Mutating a minibinder against a bacterial SUF system NifU family Fe-S cluster assembly protein

The target is a SUF system NifU family Fe-S cluster assembly protein from Bacteria: MDLDALYQDIILDHYKHPRNYGPIASEEVLMDEENPLCGDHIRLTAAVKDGVVQSVRFDGKGCAISMASSSMMTESVIDKPIEEARGVIRSFLASMRGDHPMDPEQAGDLIALEGVKKYPLRIKCATLGWHAIETALQKIAPHQ

The starting minibinder, 79 residues long: QEPFTLEELENIAELFLDFVDYELYKEVFGPEGNESEAYRLAKEEMVRRLREAERQGVELTPEVLRRIAREVLEKIRNQ

Backbone model:
Amino acid sequence: MDLDALYQDIILDHYKHPRNYGPIASEEVLMDEENPLCGDHIRLTAAVKDGVVQSVRFDGKGCAISMASSSMMTESVIDKPIEEARGVIRSFLASMRGDHPMDPEQAGDLIALEGVKKYPLRIKCATLGWHAIETALQKIAPHQ
Amino acid sequence: QEPFTLEELENIAELFLDFVDYELYKEVFGPEGNESEAYRLAKEEMVRRLREAERQGVELTPEVLRRIAREVLEKIRNQ
């Protein structure tokens, strides 16, 4: 299986079976983000307990890239100490800016998004949910 | 088992048209990429073929999706 086919399969799986996806009551929404370029719309809620990201849930709709990336984001940050989660988020966003390649040993399914970098118009799709969780964590537990 | 919505088919089409063959993508869509008229036409054609495959009971496996995406790219290229 070539790398492009593997990436498509991973992204398709997360699109069809998004982790931590489901309806969020309006009063629970922490972030409501849109990407006007591709029409993606993501709403997000999260909880931190005892310094650990306890839960992240999202709903909404969007292209396969934005939905799959948000699904992968939830798995990347849940159950982590909040500062570790922030590090993961910063590293992903920096990589999508072109600052470094992803580390294949640490990326897991995120490696499928390495291929998105070849499509500059899709980078905002891949980062929408990550910007949302970055802001949500700042609201819940502001960095001192 | 349940048919995909139109929106889901469009999103799946985009995923496969973008990623099935990067060199063919560049050749067919040029520097405008997914903003090009050729991309709009390719997406419409792929959705049409995906809807037809569903009507015929064909499962939209990744292998079927890649095959259809490549066929669509080739069709647009030859126009």

All structures and binding effects described here are computed rather than measured.

1. The Y22H variant is predicted to bind about as strongly as the starting design. Tyr22, in the binder's second helix, rests against target Lys118 and Tyr119. Histidine keeps both contacts and adds a hydrogen bond to Tyr119, but binder Glu14 loses its salt bridge to target Arg122. The gain and loss may cancel, and the starting sequence remains the working design.

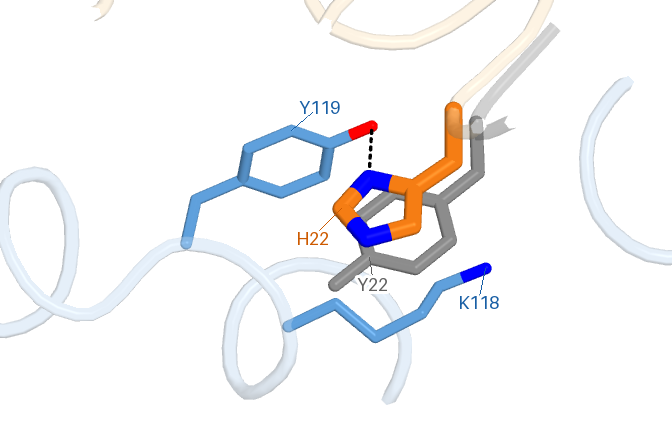
Y22H beside target Lys118 and Tyr119, with the old side chain in gray, the new one in orange and target residues in blue. Here and below, any dashes link polar atoms that lie close in one sampled model; the discussion ignores those that don't recur across predictions.

2. For P62Y, the computed binding outlook is strongly negative. Pro62, in the binder's fourth helix, sits against target Asp9, and with tyrosine there the prediction gives no reliable bound arrangement. A large aromatic ring may not fit where compact proline does. Proline stays.

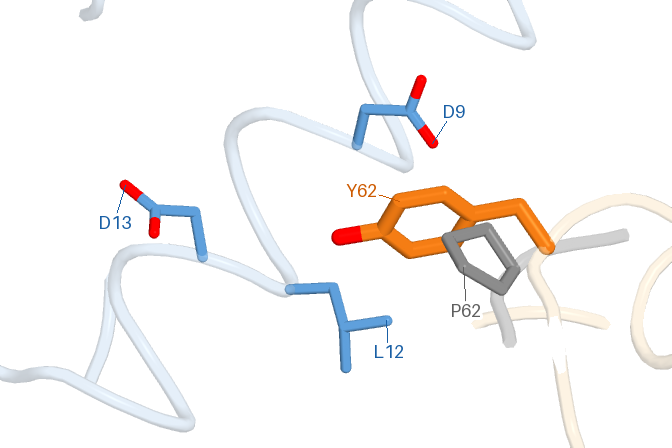
P62Y with target Asp9, Leu12 and Asp13.

3. Given L15W, the variant is expected to fall far short of the working design in binding. Leu15, in the binder's first helix, nestles into a hydrophobic patch made of target Ile11, Leu12 and Ala64. The tryptophan version cannot be placed with confidence. Tryptophan is also hydrophobic, so its size or shape is the likelier problem, and the mutation is dropped.

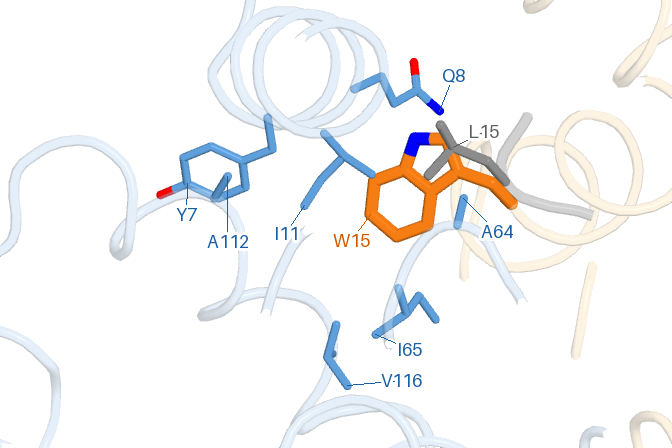
L15W among target residues including Gln8, Ile11, Ala64 and Ile65.

4. The F19Q variant is predicted to bind much less strongly. Binder Phe19, in the first helix, touches target Gln8, Ile65, Val116 and Tyr119, whereas glutamine holds on to Gln8 alone. A polar amide seems a poor partner for this largely nonpolar surface, and the working design is unchanged.

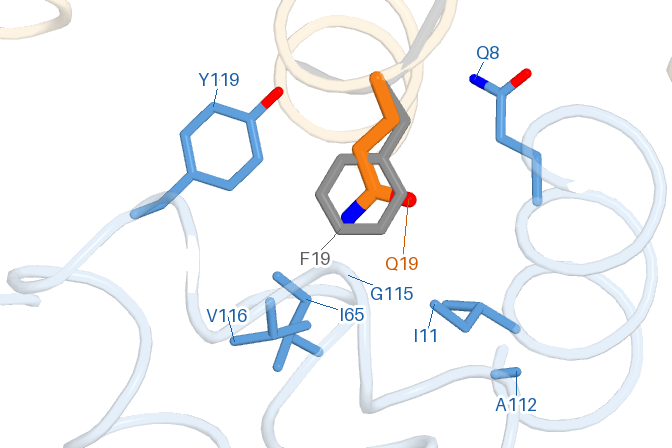
F19Q with nearby target residues, including Gln8, Ile65, Val116 and Tyr119.

5. The predicted binding outlook for E7W is very unfavorable. Glu7, in the binder's first helix, only grazes target Tyr15 and Lys61, while tryptophan lies against target Lys61 and Gly62. Closer contact evidently does not pay here. Removing a negative charge near the lysine, or pressing a bulky ring against that loop, could be the cost. Glutamate stays.

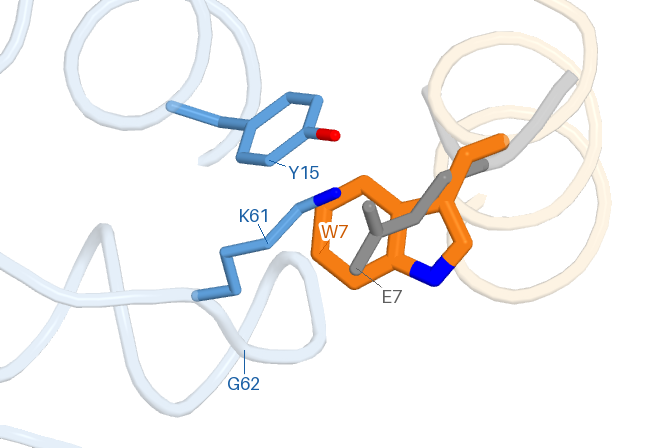
E7W next to target Tyr15, Lys61 and Gly62.

6. Given F19L, the variant is expected to surpass the working design in binding. Leucine gives up the ring's contacts with target Ile65 and Val116, but still meets Gln8 and Tyr119, and a backbone hydrogen bond to Gln8 appears. Binder Pro62 also gains contact with target Leu12. A smaller side chain that is still hydrophobic may let the binder settle a little differently against that target helix. F19L is carried forward.

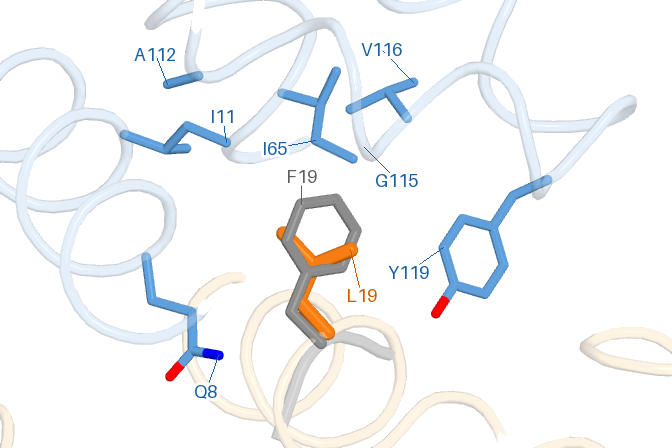
F19L amid target residues including Gln8, Ile65, Val116 and Tyr119.

7. The L15A variant is predicted to bind far more weakly than the new working design. Alanine removes most of the side chain with which binder Leu15 reaches target Ile11, Leu12 and Ala64, and no dependable binding geometry emerges. Together with the tryptophan result, this suggests that the patch needs to be filled without being overfilled. Leucine is retained.

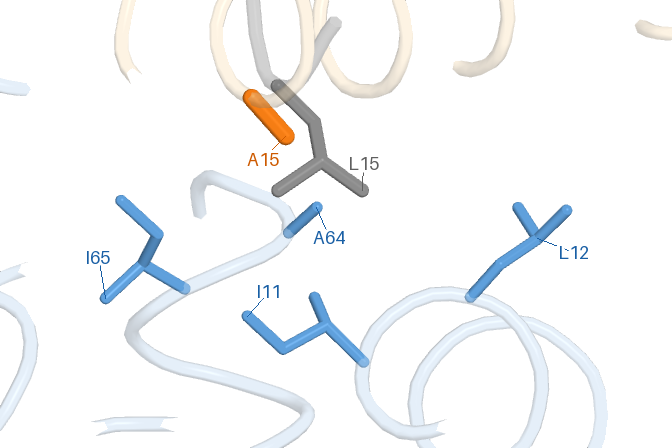
L15A facing target Ile11, Leu12, Ala64 and Ile65.

8. For E7W, now on the Leu19 background, the modelled binding outlook is strongly negative. Binder Glu7 has only a glancing contact with target Lys61, and tryptophan again leans on target Lys61 and Gly62. The result matches round 5, so the change at binder position 19 does not appear to make this swap acceptable. It is discarded.

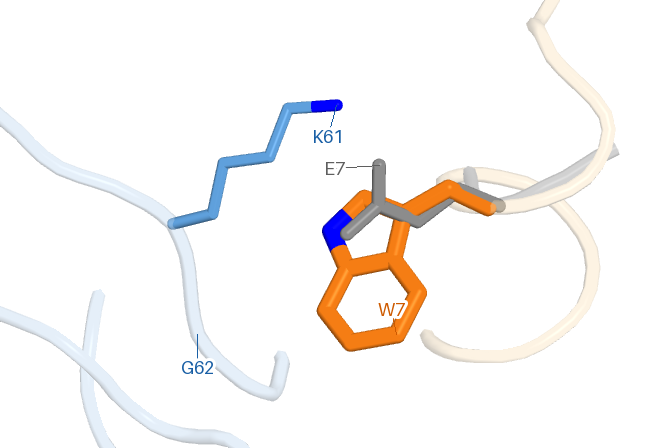
E7W alongside target Lys61 and Gly62.

9. Given R66V, binding is expected to fall well below that of the working design. Arg66, in the binder's fourth helix, lies along target Ala5 and Gln8, hydrogen bonds to the Ala5 backbone and to Gln8, and forms a salt bridge with target Asp9. With valine, the binder's placement becomes uncertain. A short, uncharged side chain can supply none of those polar interactions, which plausibly explains the loss. Arginine stays.

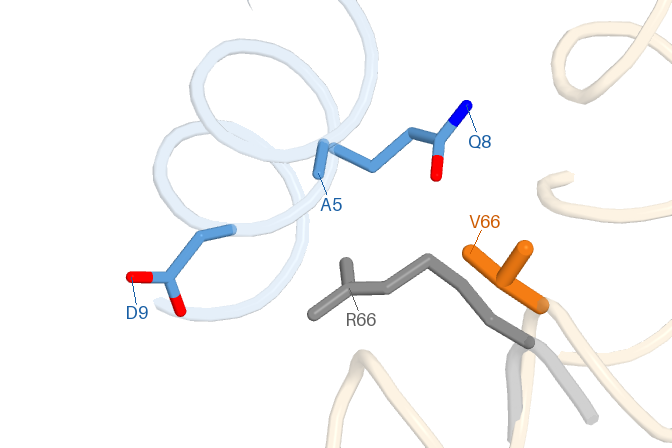
R66V with target Ala5, Gln8 and Asp9.

10. The Y25M variant is predicted to bind much less strongly. Tyr25, in the binder's second helix, contacts target Tyr119, and so does methionine, so the contacts alone do not explain the drop. A rigid aromatic ring may suit that partner better than a flexible chain, or may help support the binder's own fold. Tyrosine is kept.

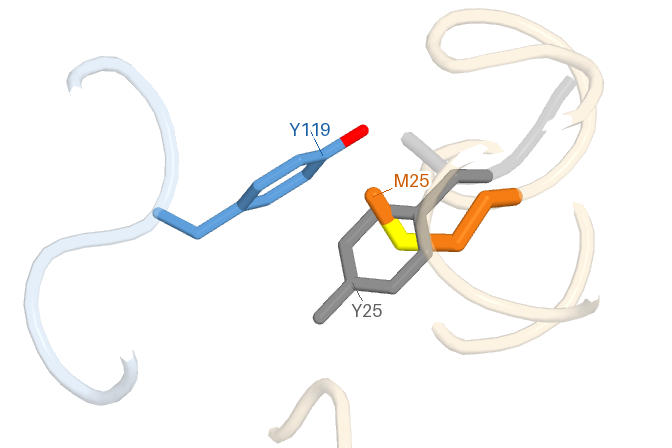
Y25M beside target Tyr119.

11. The computed binding outlook for E7H is negative. Binder Glu7 brushes target Lys61, while histidine finds no lasting partner, and binder Phe4 also loses its contact with target Lys16. The penalty is milder than with tryptophan. Both replacements remove the acid, which suggests that negative charge near Lys61 is useful even without close packing. Glu7 remains.

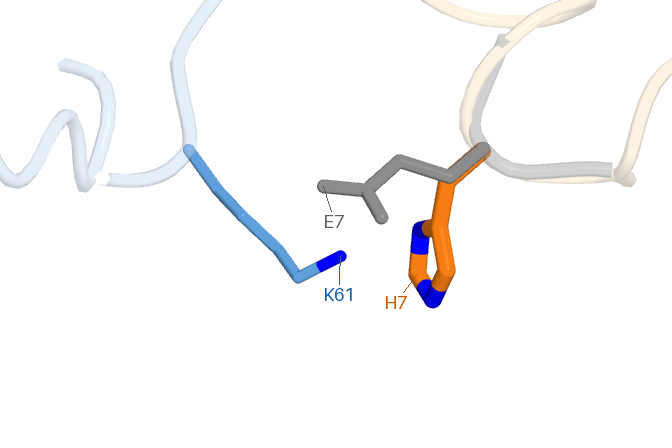
E7H near target Lys61.

12. Given P62K, the variant is expected to bind far less well than the working design. Binder Pro62 now rests on target Asp9 and Leu12. Lysine could in principle pair with the aspartate, yet the prediction yields no trustworthy complex. Since tyrosine also fares badly, proline's compact shape or its restraint on the backbone may be what matters. The mutation is dropped.

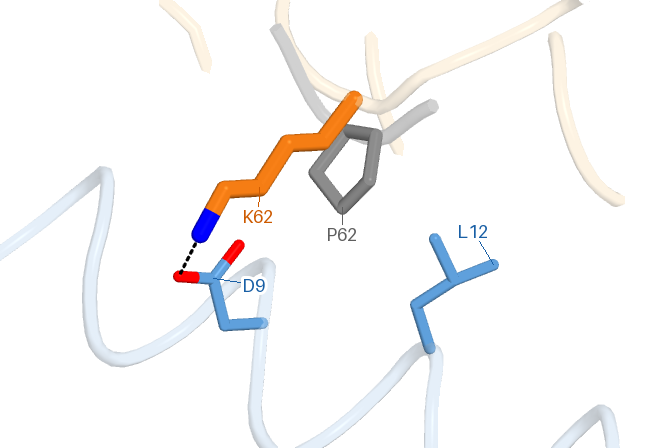
P62K with target Asp9 and Leu12.

13. The N34M variant is predicted to bind more strongly. Asn34, in the loop between the binder's second and third helices, hardly reaches target Leu121 and Arg122. Methionine packs against both and extends to target Leu37 and Cys38. Its longer, flexible, nonpolar side chain seems to cover a hydrophobic area that the short, polar asparagine leaves unused. N34M joins F19L in the working design.

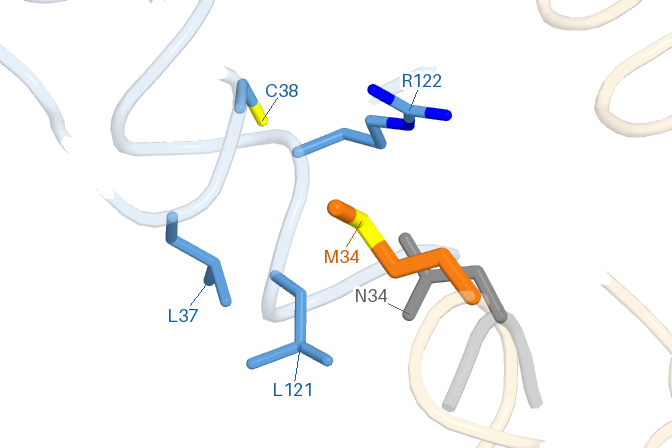
N34M with target Leu37, Cys38, Leu121 and Arg122.

14. For L15I, the predicted binding outlook is very poor. Leucine's fit against target Ile11, Leu12 and Ala64 gives way to an arrangement too uncertain to interpret. Isoleucine has the same volume but branches nearer the backbone, which changes its reach and suits a helix somewhat less. Binder position 15 therefore appears sensitive to shape as well as size, and it stays leucine.

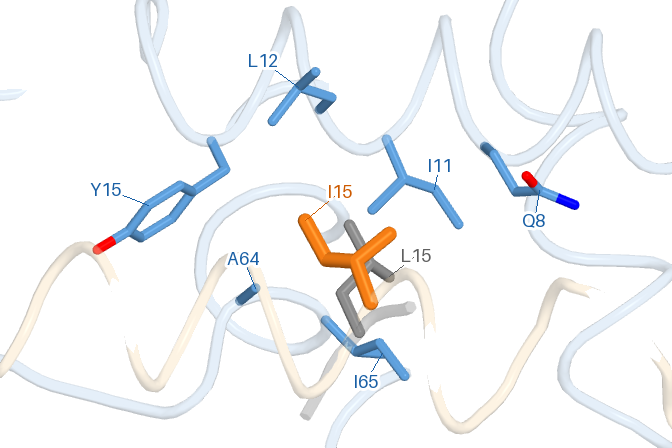
L15I among target residues including Ile11, Leu12, Tyr15 and Ala64.

15. Given Y22H on the F19L/N34M background, the variant is expected to roughly equal the working design in binding. Binder Tyr22 here hydrogen bonds to the backbone of target Lys118, while histidine bonds to target Tyr119 instead. Either ring lies against both residues. This looks like an even exchange, and tyrosine stays.

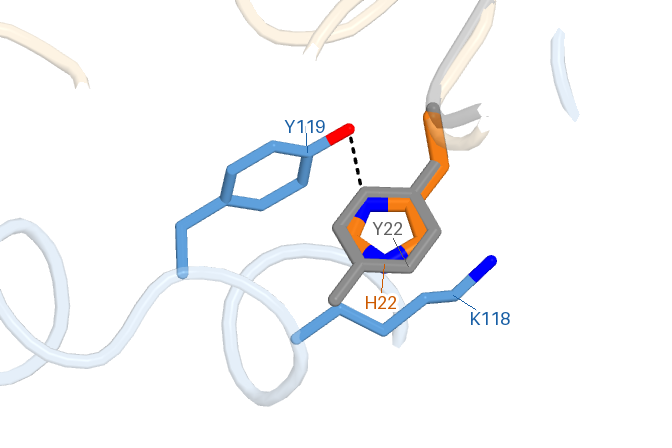
Y22H alongside target Lys118 and Tyr119.

16. The L65F variant is predicted to bind more tightly. Leu65, in the binder's fourth helix, only skims target Leu12, whereas phenylalanine reaches far enough to pack against it. A salt bridge also appears between binder Glu8 and target Lys16. The ring may complete the hydrophobic cover that binder Ile12, Leu15, Phe16 and Pro62 already give target Leu12, and the new charge pair could contribute too. L65F is carried forward.

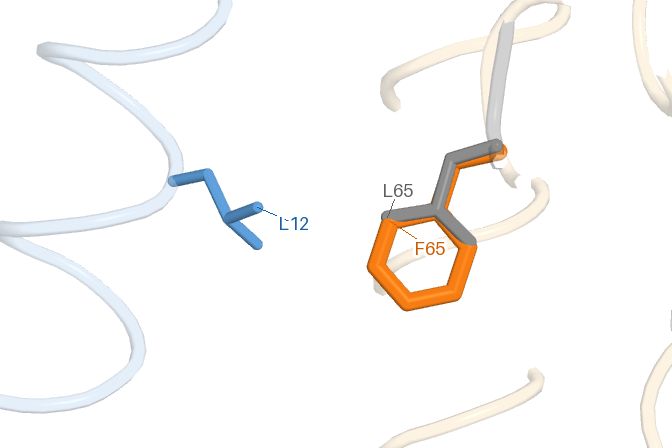
L65F next to target Leu12.

17. For L19F, which restores the original residue, the modelled binding outlook is about neutral. Phenylalanine regains target Ile65 and Val116, keeps Gln8 and Tyr119, and this time also has the backbone hydrogen bond to Gln8. Leucine's advantage in round 6 thus seems to depend on the rest of the binder, perhaps because either residue now allows that bond. The working design keeps Leu19.

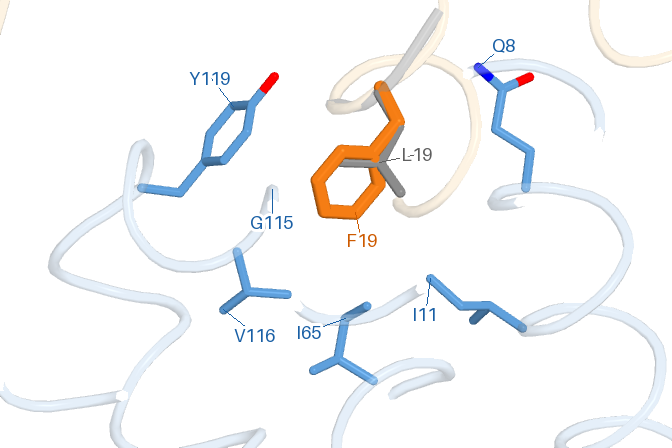
L19F with target residues including Gln8, Ile65, Val116 and Tyr119.

18. Given F4L, the variant is expected to bind about as well as the working design. Phe4, in the binder's N-terminal loop, lies against target Lys16. Leucine scarcely meets that lysine, and the salt bridge to it from binder Glu8 disappears. These losses carry no clear penalty, suggesting that this edge of the interface contributes little. Phe4 is retained.

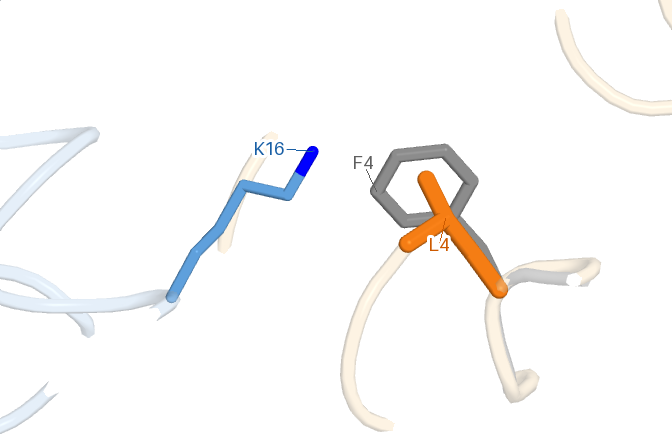
F4L beside target Lys16.

19. The R66K variant is predicted to bind far less strongly. Lysine preserves the packing against target Ala5 and Gln8 and the salt bridge to Asp9, but lacks arginine's hydrogen bonds to the Ala5 backbone and to Gln8. Positive charge alone is apparently insufficient. Arginine's broad guanidinium group can engage several partners across a span that lysine's amine may not cover. Binder Arg66 stays.

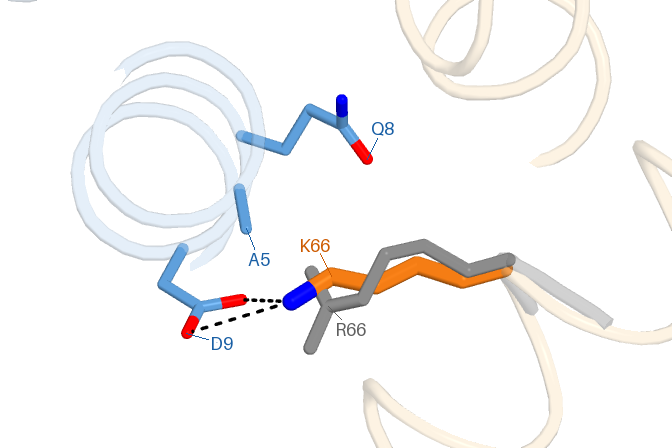
R66K facing target Ala5, Gln8 and Asp9.

The best design overall carries F19L/N34M/L65F, has a confidently modelled interface and is predicted to bind far better than the start: QEPFTLEELENIAELFLDLVDYELYKEVFGPEGMESEAYRLAKEEMVRRLREAERQGVELTPEVFRRIAREVLEKIRNQ

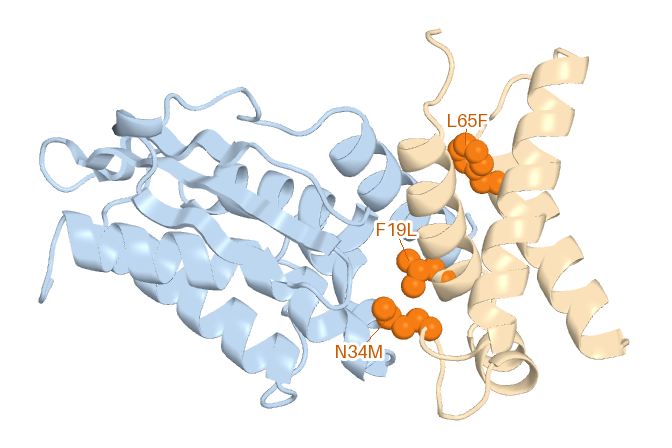
The whole final complex, with the target in pale blue, the binder in pale orange and the side chains that differ from the start as orange spheres.

The predictions favor a binder with a closely fitted hydrophobic center over target Ile11, Leu12 and Ala64. At binder position 15 that means leucine, since larger, smaller and differently branched replacements all fare much worse. Binder Ile12 and Phe16 also cover target Leu12, although neither is varied, and phenylalanine at position 65 usefully adds to that cover. Position 19 favors a nonpolar side chain, with leucine and phenylalanine comparable in the final background. Methionine at position 34 extends the interface to target Leu37, Cys38 and Leu121. At both 34 and 65, the predicted gain accompanies a longer nonpolar side chain reaching a hydrophobic surface that was only just within range.

Around that center, the predictions favor specific polar partners. Binder position 66 needs arginine to engage target Ala5, Gln8 and Asp9 together. Position 7 does best as glutamate, which forms a salt bridge with target Lys61 in the final model. Binder Glu14, Asp18 and Tyr39 engage target Arg122, and binder Asn11 hydrogen bonds to target Tyr15 and the Gly62 backbone, though no round tests their importance. Binder Pro62 and Tyr25 are best preserved, while position 22 accepts tyrosine or histidine and position 4 accepts phenylalanine or leucine.

The changes to avoid, by these predictions, are a polar amide at binder position 19, a large side chain at 62, and a ring in place of the acid at 7. Seemingly conservative mutations deserve caution too, since L15I and R66K each bring a large loss in predicted binding.